# A helical minibinder for an MmcQ/YjbR family protein

The starting design was a 71-residue minibinder that met its target, an MmcQ/YjbR family DNA-binding protein from an unclassified Granulicella, with two helices. All structures and effects on binding described here are a prediction model's estimates, and none was measured.

Target sequence, possibly one domain of the full protein: MKIRAGAESEEVLHDVSAYRRLALAMPGAVESSHMGAPDFRINGKIFATLAYGQKGLGTLKLSVEQQAMFLAEAPEYFSAAPGGWGRRGTLVRADAPESVLAGALSTAFHTVLAEQAVKKSVGKKRVAAGKKA

Starting binder sequence: GPLEDFAEDFEDRVEDFLDQFFGRLEFELRSGNPSARRIAQIFRDGVRELRKLAQLIVEFARFLARQARAQ

Co-folded model of the target and the binder:
């Protein structure tokens, strides 16, 4: 999938198809949208987006520690998302090597999935405790 | 329980909204050529997302009302 960045111009077309394909390769991932841009979700929660796909950038839901790690290892491909409203936003060049994209997308996917499992476990404990009364 | 589950999900959705709405707006305003058309679109997209959030509240209220009537 290519995202057109404006009037016909070779220099502003960004190919995000590898990023999209690798995001959708995550088990149970589905594509949705938010703010008019594609995003990728697991059990309804966003782990990656193309909010900046028109600029050739994917956005990953990483922890602060994970962001620091990717920035230290590969600053040519990763940067912090603008705004800092975030809680969590790491940008990655969509034209990074597929091994880089796959690793980063897998990290974001499993981080978000693991957070969900913790929340559901806590909820089950509360319900079970209430029933025992 | 249902209230806590809804509140946690709703908070996540608000966070996603804040990140993308203000992030896109900041990115546009700090560009070398901000566009009134693109800014207007960011706000239209934002209002549409806020309406979705409001609908989640309405649907949760309907759920609670059905629970109360079933007692």
């Amino acid at each position: 999938m290519k995202i057109r960045a404006g009037a016909e111009s070779e220099e502003v077309l960004h190919d995000v198809s590898a990023y999209r394909r690798l995001a959708l390769a995550m088990p149970g991932a589905v594509e949705s949208s938010h703010m008019g841009a594609p995003d990728f979700r697991i059990n309804g929660k966003i782990f990656a987006t193309l909010a900046y796909g028109q600029k050739g950038l994917g956005t990953l839901k990483l922890s602060v520690e994970q962001q620091a790690m990717f920035l230290a290892e590969a600053p040519e491909y990763f940067s912090a998302a603008p705004g800092g409203w975030g809680r969590r936003g790491t940008l990655v060049r969509a034209d990074a090597p597929e091994s880089v994209l796959a690793g980063a997308l897998s990290t974001a996917f499993h981080t978000v999935l693991a957070e969900q499992a913790v929340k559901k476990s806590v909820g089950k404990k509360r319900v079970a405790a209430g029933k025992k009364a | 329980g249902p209230l806590e589950d809804f509140a946690e999900d709703f908070e996540d959705r608000v966070e996603d909204f804040l990140d993308q709405f203000f992030g896109r707006l900041e990115f546009e305003l700090r560009s070398g050529n901000p566009s009134a058309r693109r800014i207007a679109q960011i706000f239209r997209d934002g209002v549409r997302e806020l309406r979705k959030l409001a609908q989640l509240i309405v649907e949760f209220a309907r759920f609670l009302a059905r629970q109360a009537r079933a007692q």

Helix 1 made most of the contacts. Its acidic residues D9, D12, E15 and D16 formed salt bridges with the target's K45, K119, R87 and K61. Farther along, binder F22 lay against target W85, and binder F27 against target Y52, K55 and P82. The target's H34 and M35 were met by residues from both helices, including Q20, F21, R24, D45 and E49.

Each variant carried one mutation and was compared with the baseline, the best design up to that point.

## Around the target's M35

The helix 2 mutation E49L scored far below the baseline. The glutamate had rested against target H34 and M35 and hydrogen-bonded to the M35 backbone. With leucine, the model could not place the binder reliably. Leucine cannot make that hydrogen bond, which may have helped fix the binder's position.

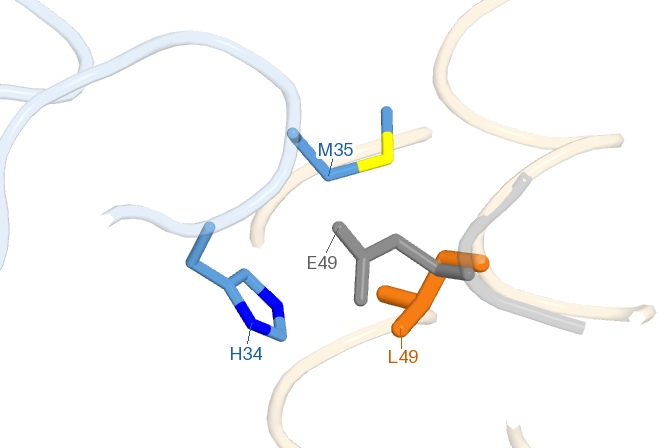
E49L beside target H34 and M35, with the old side chain in gray, the new one in orange and target residues in blue. These views use one predicted model apiece and draw its polar contacts as dashes; the description keeps to bonds found in a majority of the models.

Predicted binding was reduced by F21W, in helix 1. Tryptophan touched target M35 just as phenylalanine had. Elsewhere, binder E26 gained a hydrogen bond to the backbone of target G84, while binder D19 lost one to the backbone of target R87. The larger ring may have nudged the helix without adding useful contact of its own.

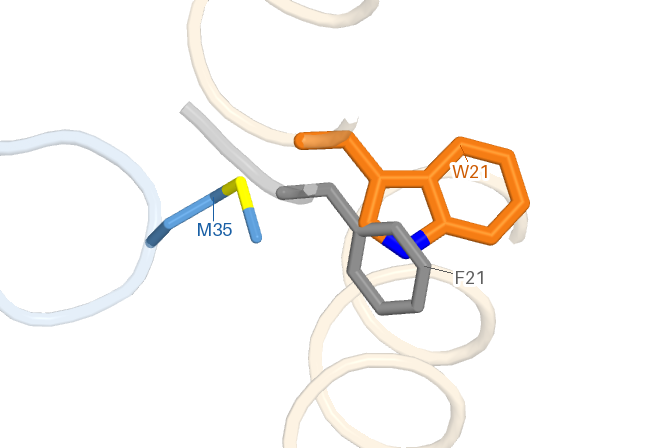
F21W next to target M35.

## The acidic stretch of helix 1 and the nearby aromatic face

D12A was predicted to be deleterious. The aspartate had formed salt bridges with target K45 and K119, whereas alanine only grazed K45. A carboxylate suits a site flanked by lysines, and its removal probably left their charges less well compensated.

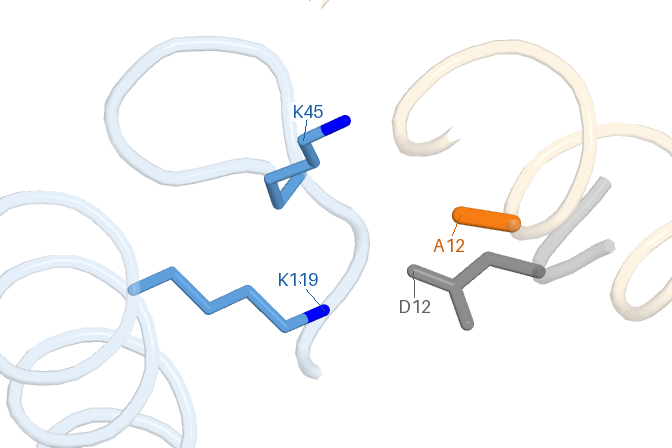
D12A with target K45 and K119.

One helical turn along, D16W was also expected to hurt. The aspartate had touched target I46 and paired with K61. Tryptophan lay against I46, T49 and K61 but offered no charge, and binder D12 lost its salt bridges to target K45 and K119. The extra surface apparently could not pay for the lost charge pairs.

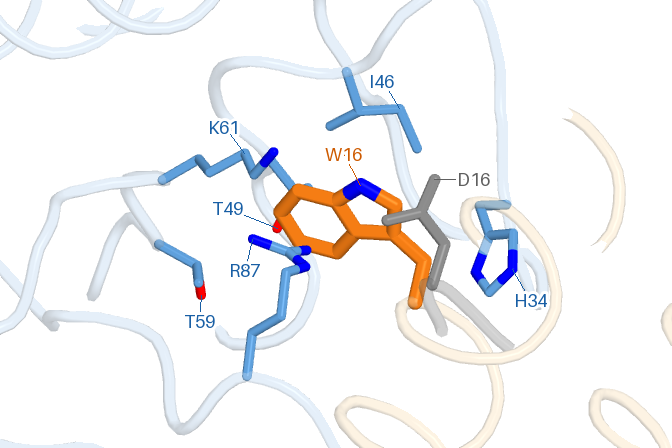
D16W among target H34, I46, T49, T59, K61 and R87.

The gentler mutation D16Q scored below the baseline too. Glutamine touched target H34 and I46 and replaced the salt bridge to K61 with a hydrogen bond. Binder D19 also lost its contact with target G86 and its hydrogen bond to the R87 backbone. Since both a bulky and a polar neutral residue fell short, the negative charge probably mattered at position 16.

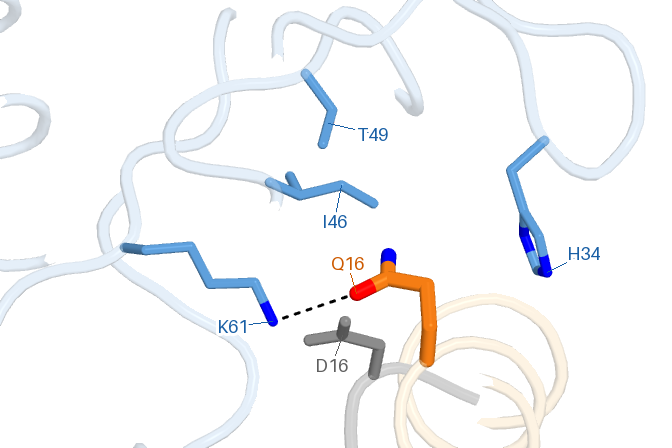
D16Q with target H34, I46, T49 and K61.

With E15W, predicted binding was essentially unchanged. The glutamate's salt bridge to target R87 disappeared, and tryptophan merely brushed target W85. Binder D19 lost the same contacts as in D16Q, so those seemed dispensable. Salt bridges need not be equally valuable, and this one apparently contributed little. The baseline kept E15.

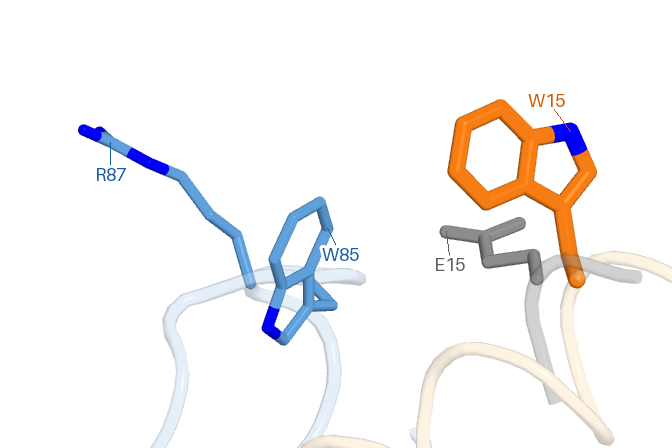
E15W near target W85 and R87.

F21V made the design much less likely to bind, by the model. Valine still touched target M35, and binder D19 again lost its hydrogen bond to the target's R87 backbone, a loss that had been tolerated in E15W. The contacts therefore did not explain so large a drop. Together with F21W, the result suggested that phenylalanine's size and shape suited this position, perhaps also supporting the binder's own fold.

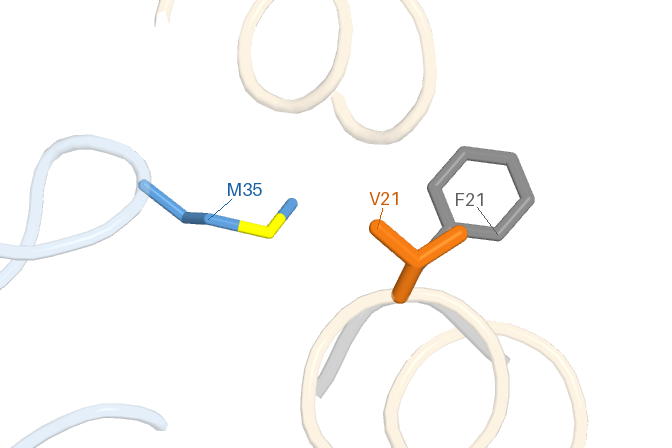
F21V next to target M35.

## The target's H34–G36 loop edge and the helices behind it

D45R, in helix 2, was predicted to be beneficial and became the new baseline. The aspartate had touched only target M35, while the longer arginine reached G36 as well. Binder R24 gained a hydrogen bond to the backbone of target H34, and binder F17 lost contact with M35. The gain could have come from added reach or from removing a negative charge close to binder E49 and the target's backbone carbonyls.

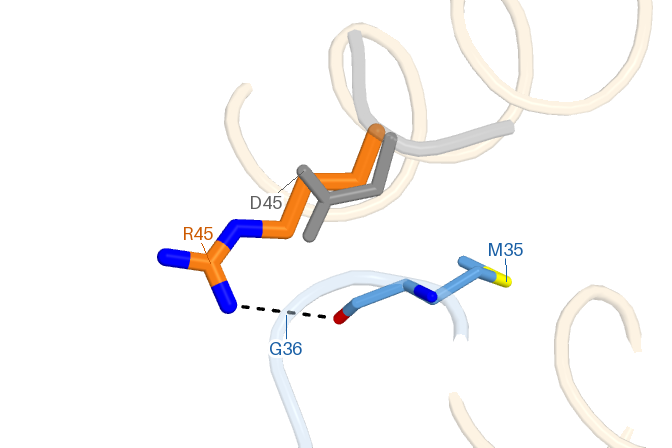
D45R against target M35 and G36.

On this new baseline, R24E was expected to hurt. Arginine had hydrogen-bonded to the backbone of target H34 and M35 and lain against M35 and Y52. Glutamate kept only the Y52 interactions, including a hydrogen bond from the binder's main chain, and binder R45 lost touch with target G36. Binder F17 and Q20 picked up contact with M35, and Q20 bonded to the H34 backbone, but this was evidently not enough. Arginine can donate hydrogen bonds to backbone carbonyls and glutamate cannot, which probably explained the difference.

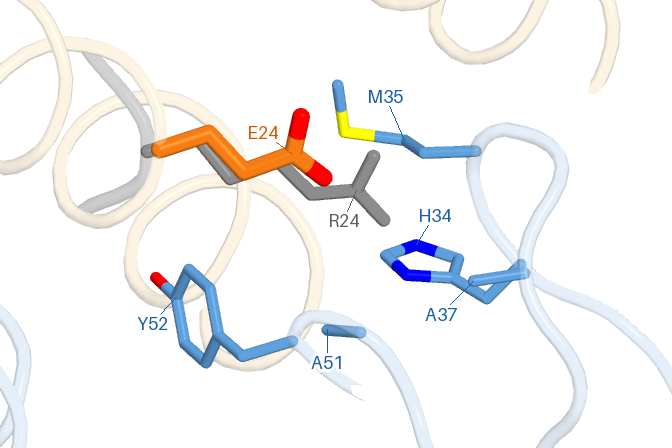
R24E with target H34, M35, A37, A51 and Y52.

F17V reduced predicted binding. Phenylalanine had only skimmed target H34, and valine actually made firmer contact with it, so the interface offered no clear explanation. Valine favors helices less than phenylalanine does and fills less space, so the cost may have arisen within the binder.

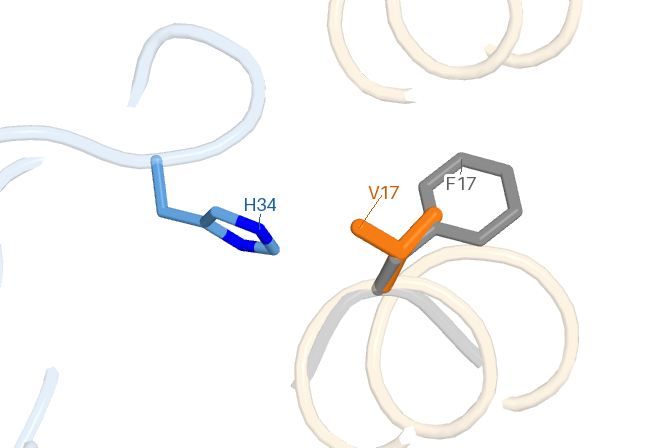
F17V beside target H34.

L3I, near the start of helix 1, was predicted to be neutral and was not kept. Neither side chain made lasting contact with the target, and exchanging similar hydrophobic residues away from the interface would be expected to change little.

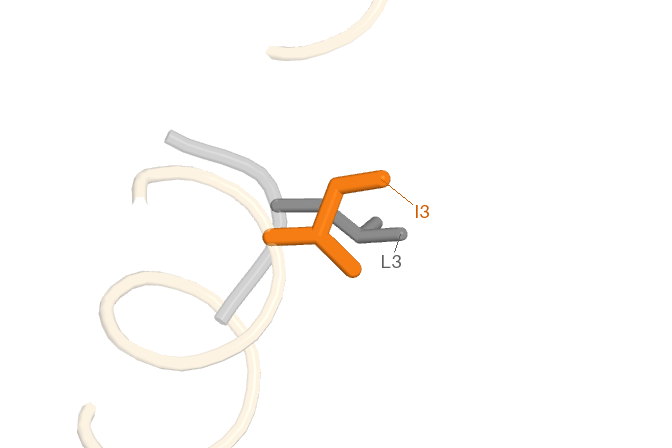
L3I, with no target residue close enough to be drawn.

Q20K scored far below the baseline. Glutamine had lain against target H34 and hydrogen-bonded to it, but the lysine variant had no dependable binding mode. Lysine lacks the amide's ability both to donate and to accept hydrogen bonds, and it brought a positive charge toward an already basic surface.

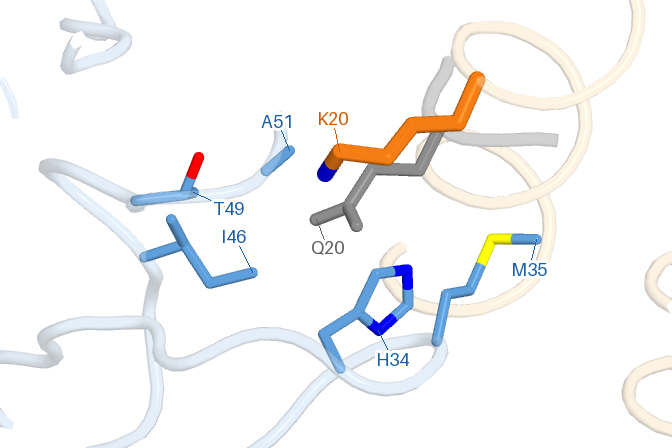
Q20K among target H34, M35, I46, T49 and A51.

Predicted binding also fell sharply with Q20Y. The model again failed to settle on an arrangement of the complex, leaving no trustworthy contacts to compare with glutamine's bond to target H34. Tyrosine is uncharged, so charge alone could not explain both results. The site more likely required a polar group of glutamine's size and geometry.

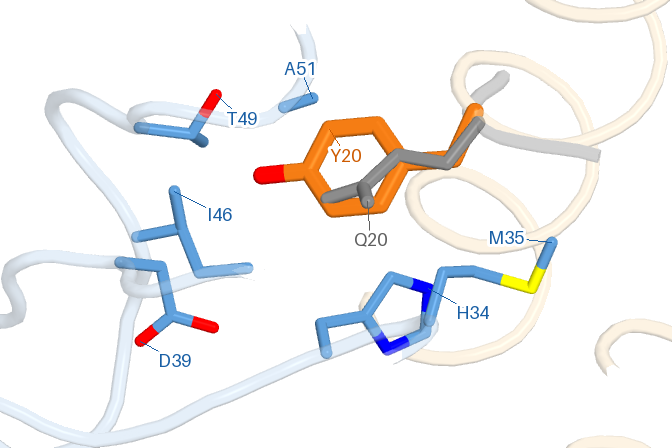
Q20Y among target H34, M35, D39, I46, T49 and A51.

Back in helix 2, R45N scored about level with the baseline, and arginine was retained. Asparagine gave up the contact with target G36 but still touched M35 and added a hydrogen bond to its backbone. Neither length nor positive charge was thus essential here. Arginine and asparagine both lack aspartate's negative charge and can donate hydrogen bonds, which may be why both suited this loop.

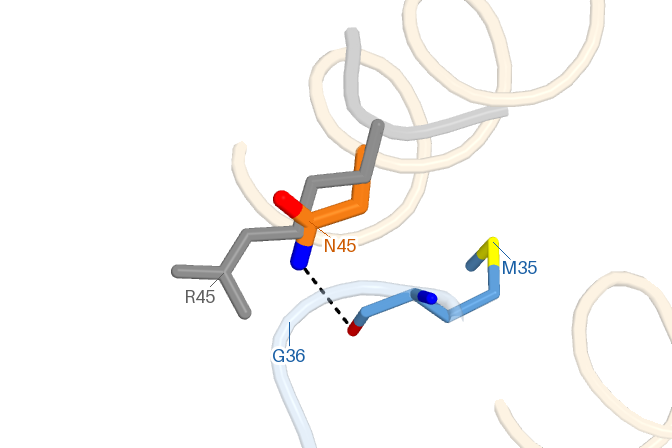
R45N against target M35 and G36.

E49S was predicted to be deleterious. Serine hydrogen-bonded to target H34, but lost glutamate's close fit against H34 and M35 and its bond to the M35 backbone. It was polar but probably too short to do the same job.

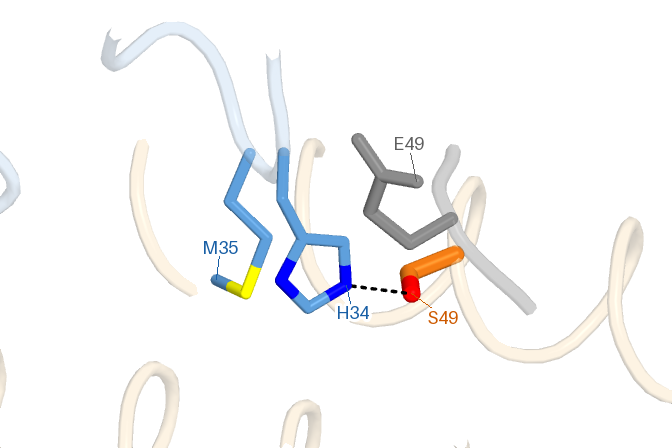
E49S with target H34 and M35.

E49L, tried again now that the binder carried R45, once more greatly reduced predicted binding. Glutamate's contacts with target H34 and M35 gave way to an uncertain placement of the whole binder. The change at position 45 had not made a nonpolar residue acceptable one turn away.

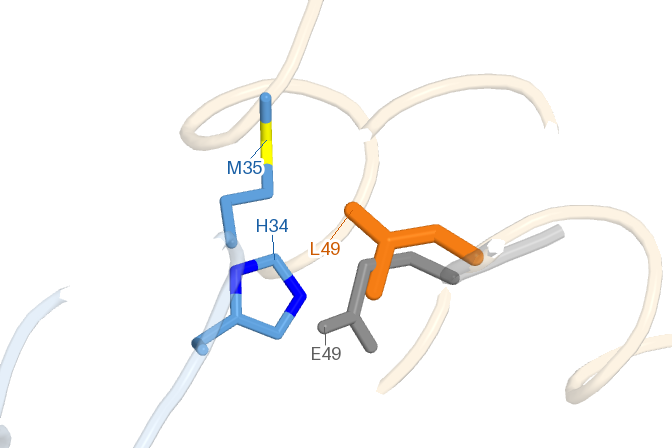
E49L, laid onto the earlier design's pose, with target H34 and M35.

E49N was likewise expected to hurt badly, and the model found no convincing way to dock it. Asparagine can form hydrogen bonds, but it is shorter than glutamate and uncharged. The series suggested that reaching the target's M35 backbone called for glutamate's length and polar tip together, though it did not explain why serine was less damaging than asparagine.

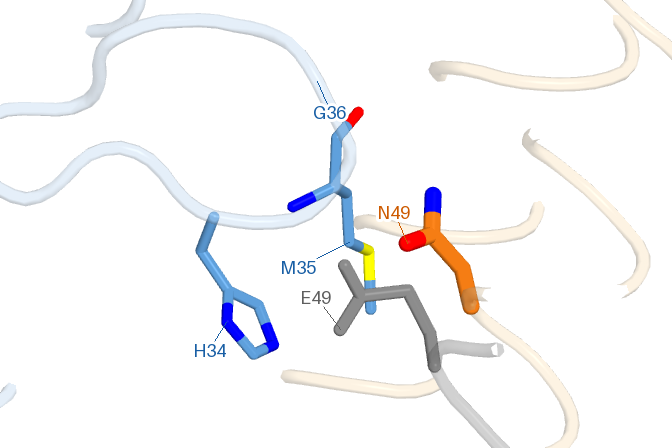
E49N near target H34, M35 and G36.

## The patches at the target's Y52 and W85

F27W improved predicted binding and was carried forward as the baseline. Phenylalanine had lain against target Y52, K55 and P82. Tryptophan kept those contacts and extended to L57 and L91, while S35 in the binder's loop gained a hydrogen bond to target E8. The larger ring probably filled a mostly hydrophobic hollow more completely. Unlike tryptophan at position 21, it found additional nonpolar partners.

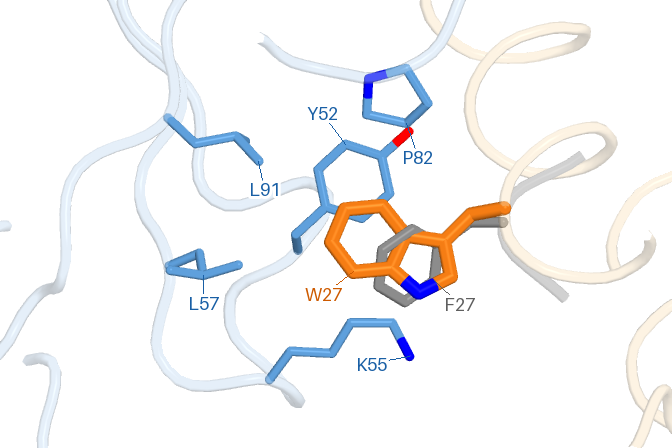
F27W against target Y52, K55, L57, P82 and L91.

F22R was predicted to be strongly deleterious. Arginine still lay against target W85, as phenylalanine had, but binder L18 lost contact with W85, binder E26 with target P82, and binder S35 its hydrogen bond to target E8. Although arginine can stack on tryptophan, a flexible, charged side chain near target R87 and R88 apparently supported this region less well than an aromatic ring.

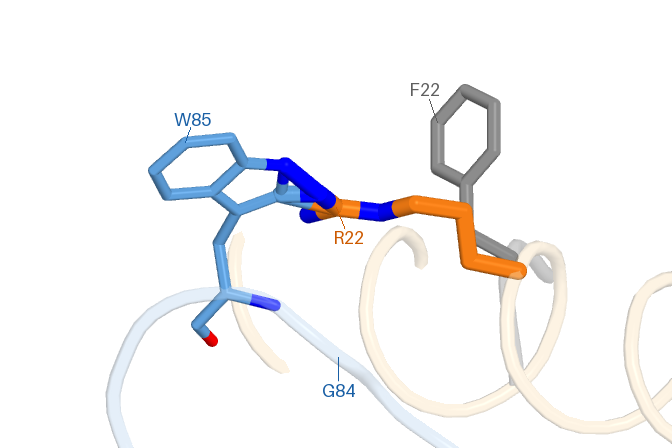
F22R with target G84 and W85.

## The resulting design

The best design combined D45R and F27W. It scored far above the starting design, and the model was confident in its interface.

Final binder sequence: GPLEDFAEDFEDRVEDFLDQFFGRLEWELRSGNPSARRIAQIFRRGVRELRKLAQLIVEFARFLARQARAQ

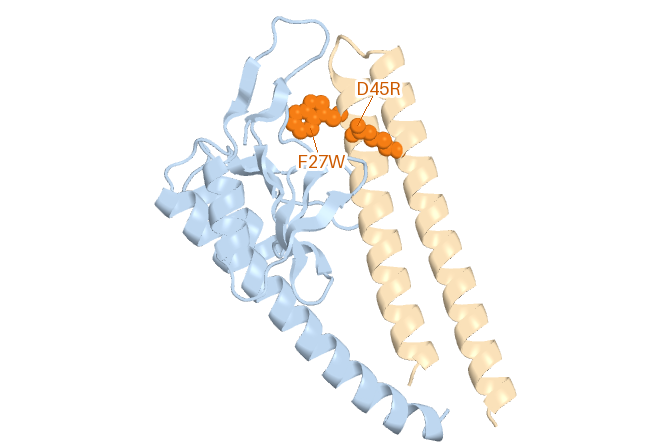
The whole final complex, with the target in pale blue, the binder in pale orange and the side chains that differ from the start as orange spheres.

## What the target wants from a binder

The predictions favored a close polar fit around the target's H34 and M35. Binder Q20 bonded to H34, while R24 and E49 engaged the backbone there. Every replacement tried at these positions reduced predicted binding, usually severely at 20 and 49. Nearby position 45 did better with arginine than with aspartate, and asparagine served about as well as arginine.

The target's K45, K119 and K61 favored negative charges at binder positions 12 and 16, whereas the salt bridge from position 15 appeared optional. Aromatic residues supplied the other main contacts: tryptophan at 27 for the hollow lined by target Y52, L57, P82 and L91, phenylalanine at 22 against target W85, and phenylalanine at 21 against target M35.

The predictions argued against neutralizing D12 or D16, reversing the charge at 24, putting arginine at 22, or shrinking F17 or F21 to valine. Added bulk was favored only at position 27 among the tryptophan variants, where it reached new hydrophobic surface while preserving the existing contacts.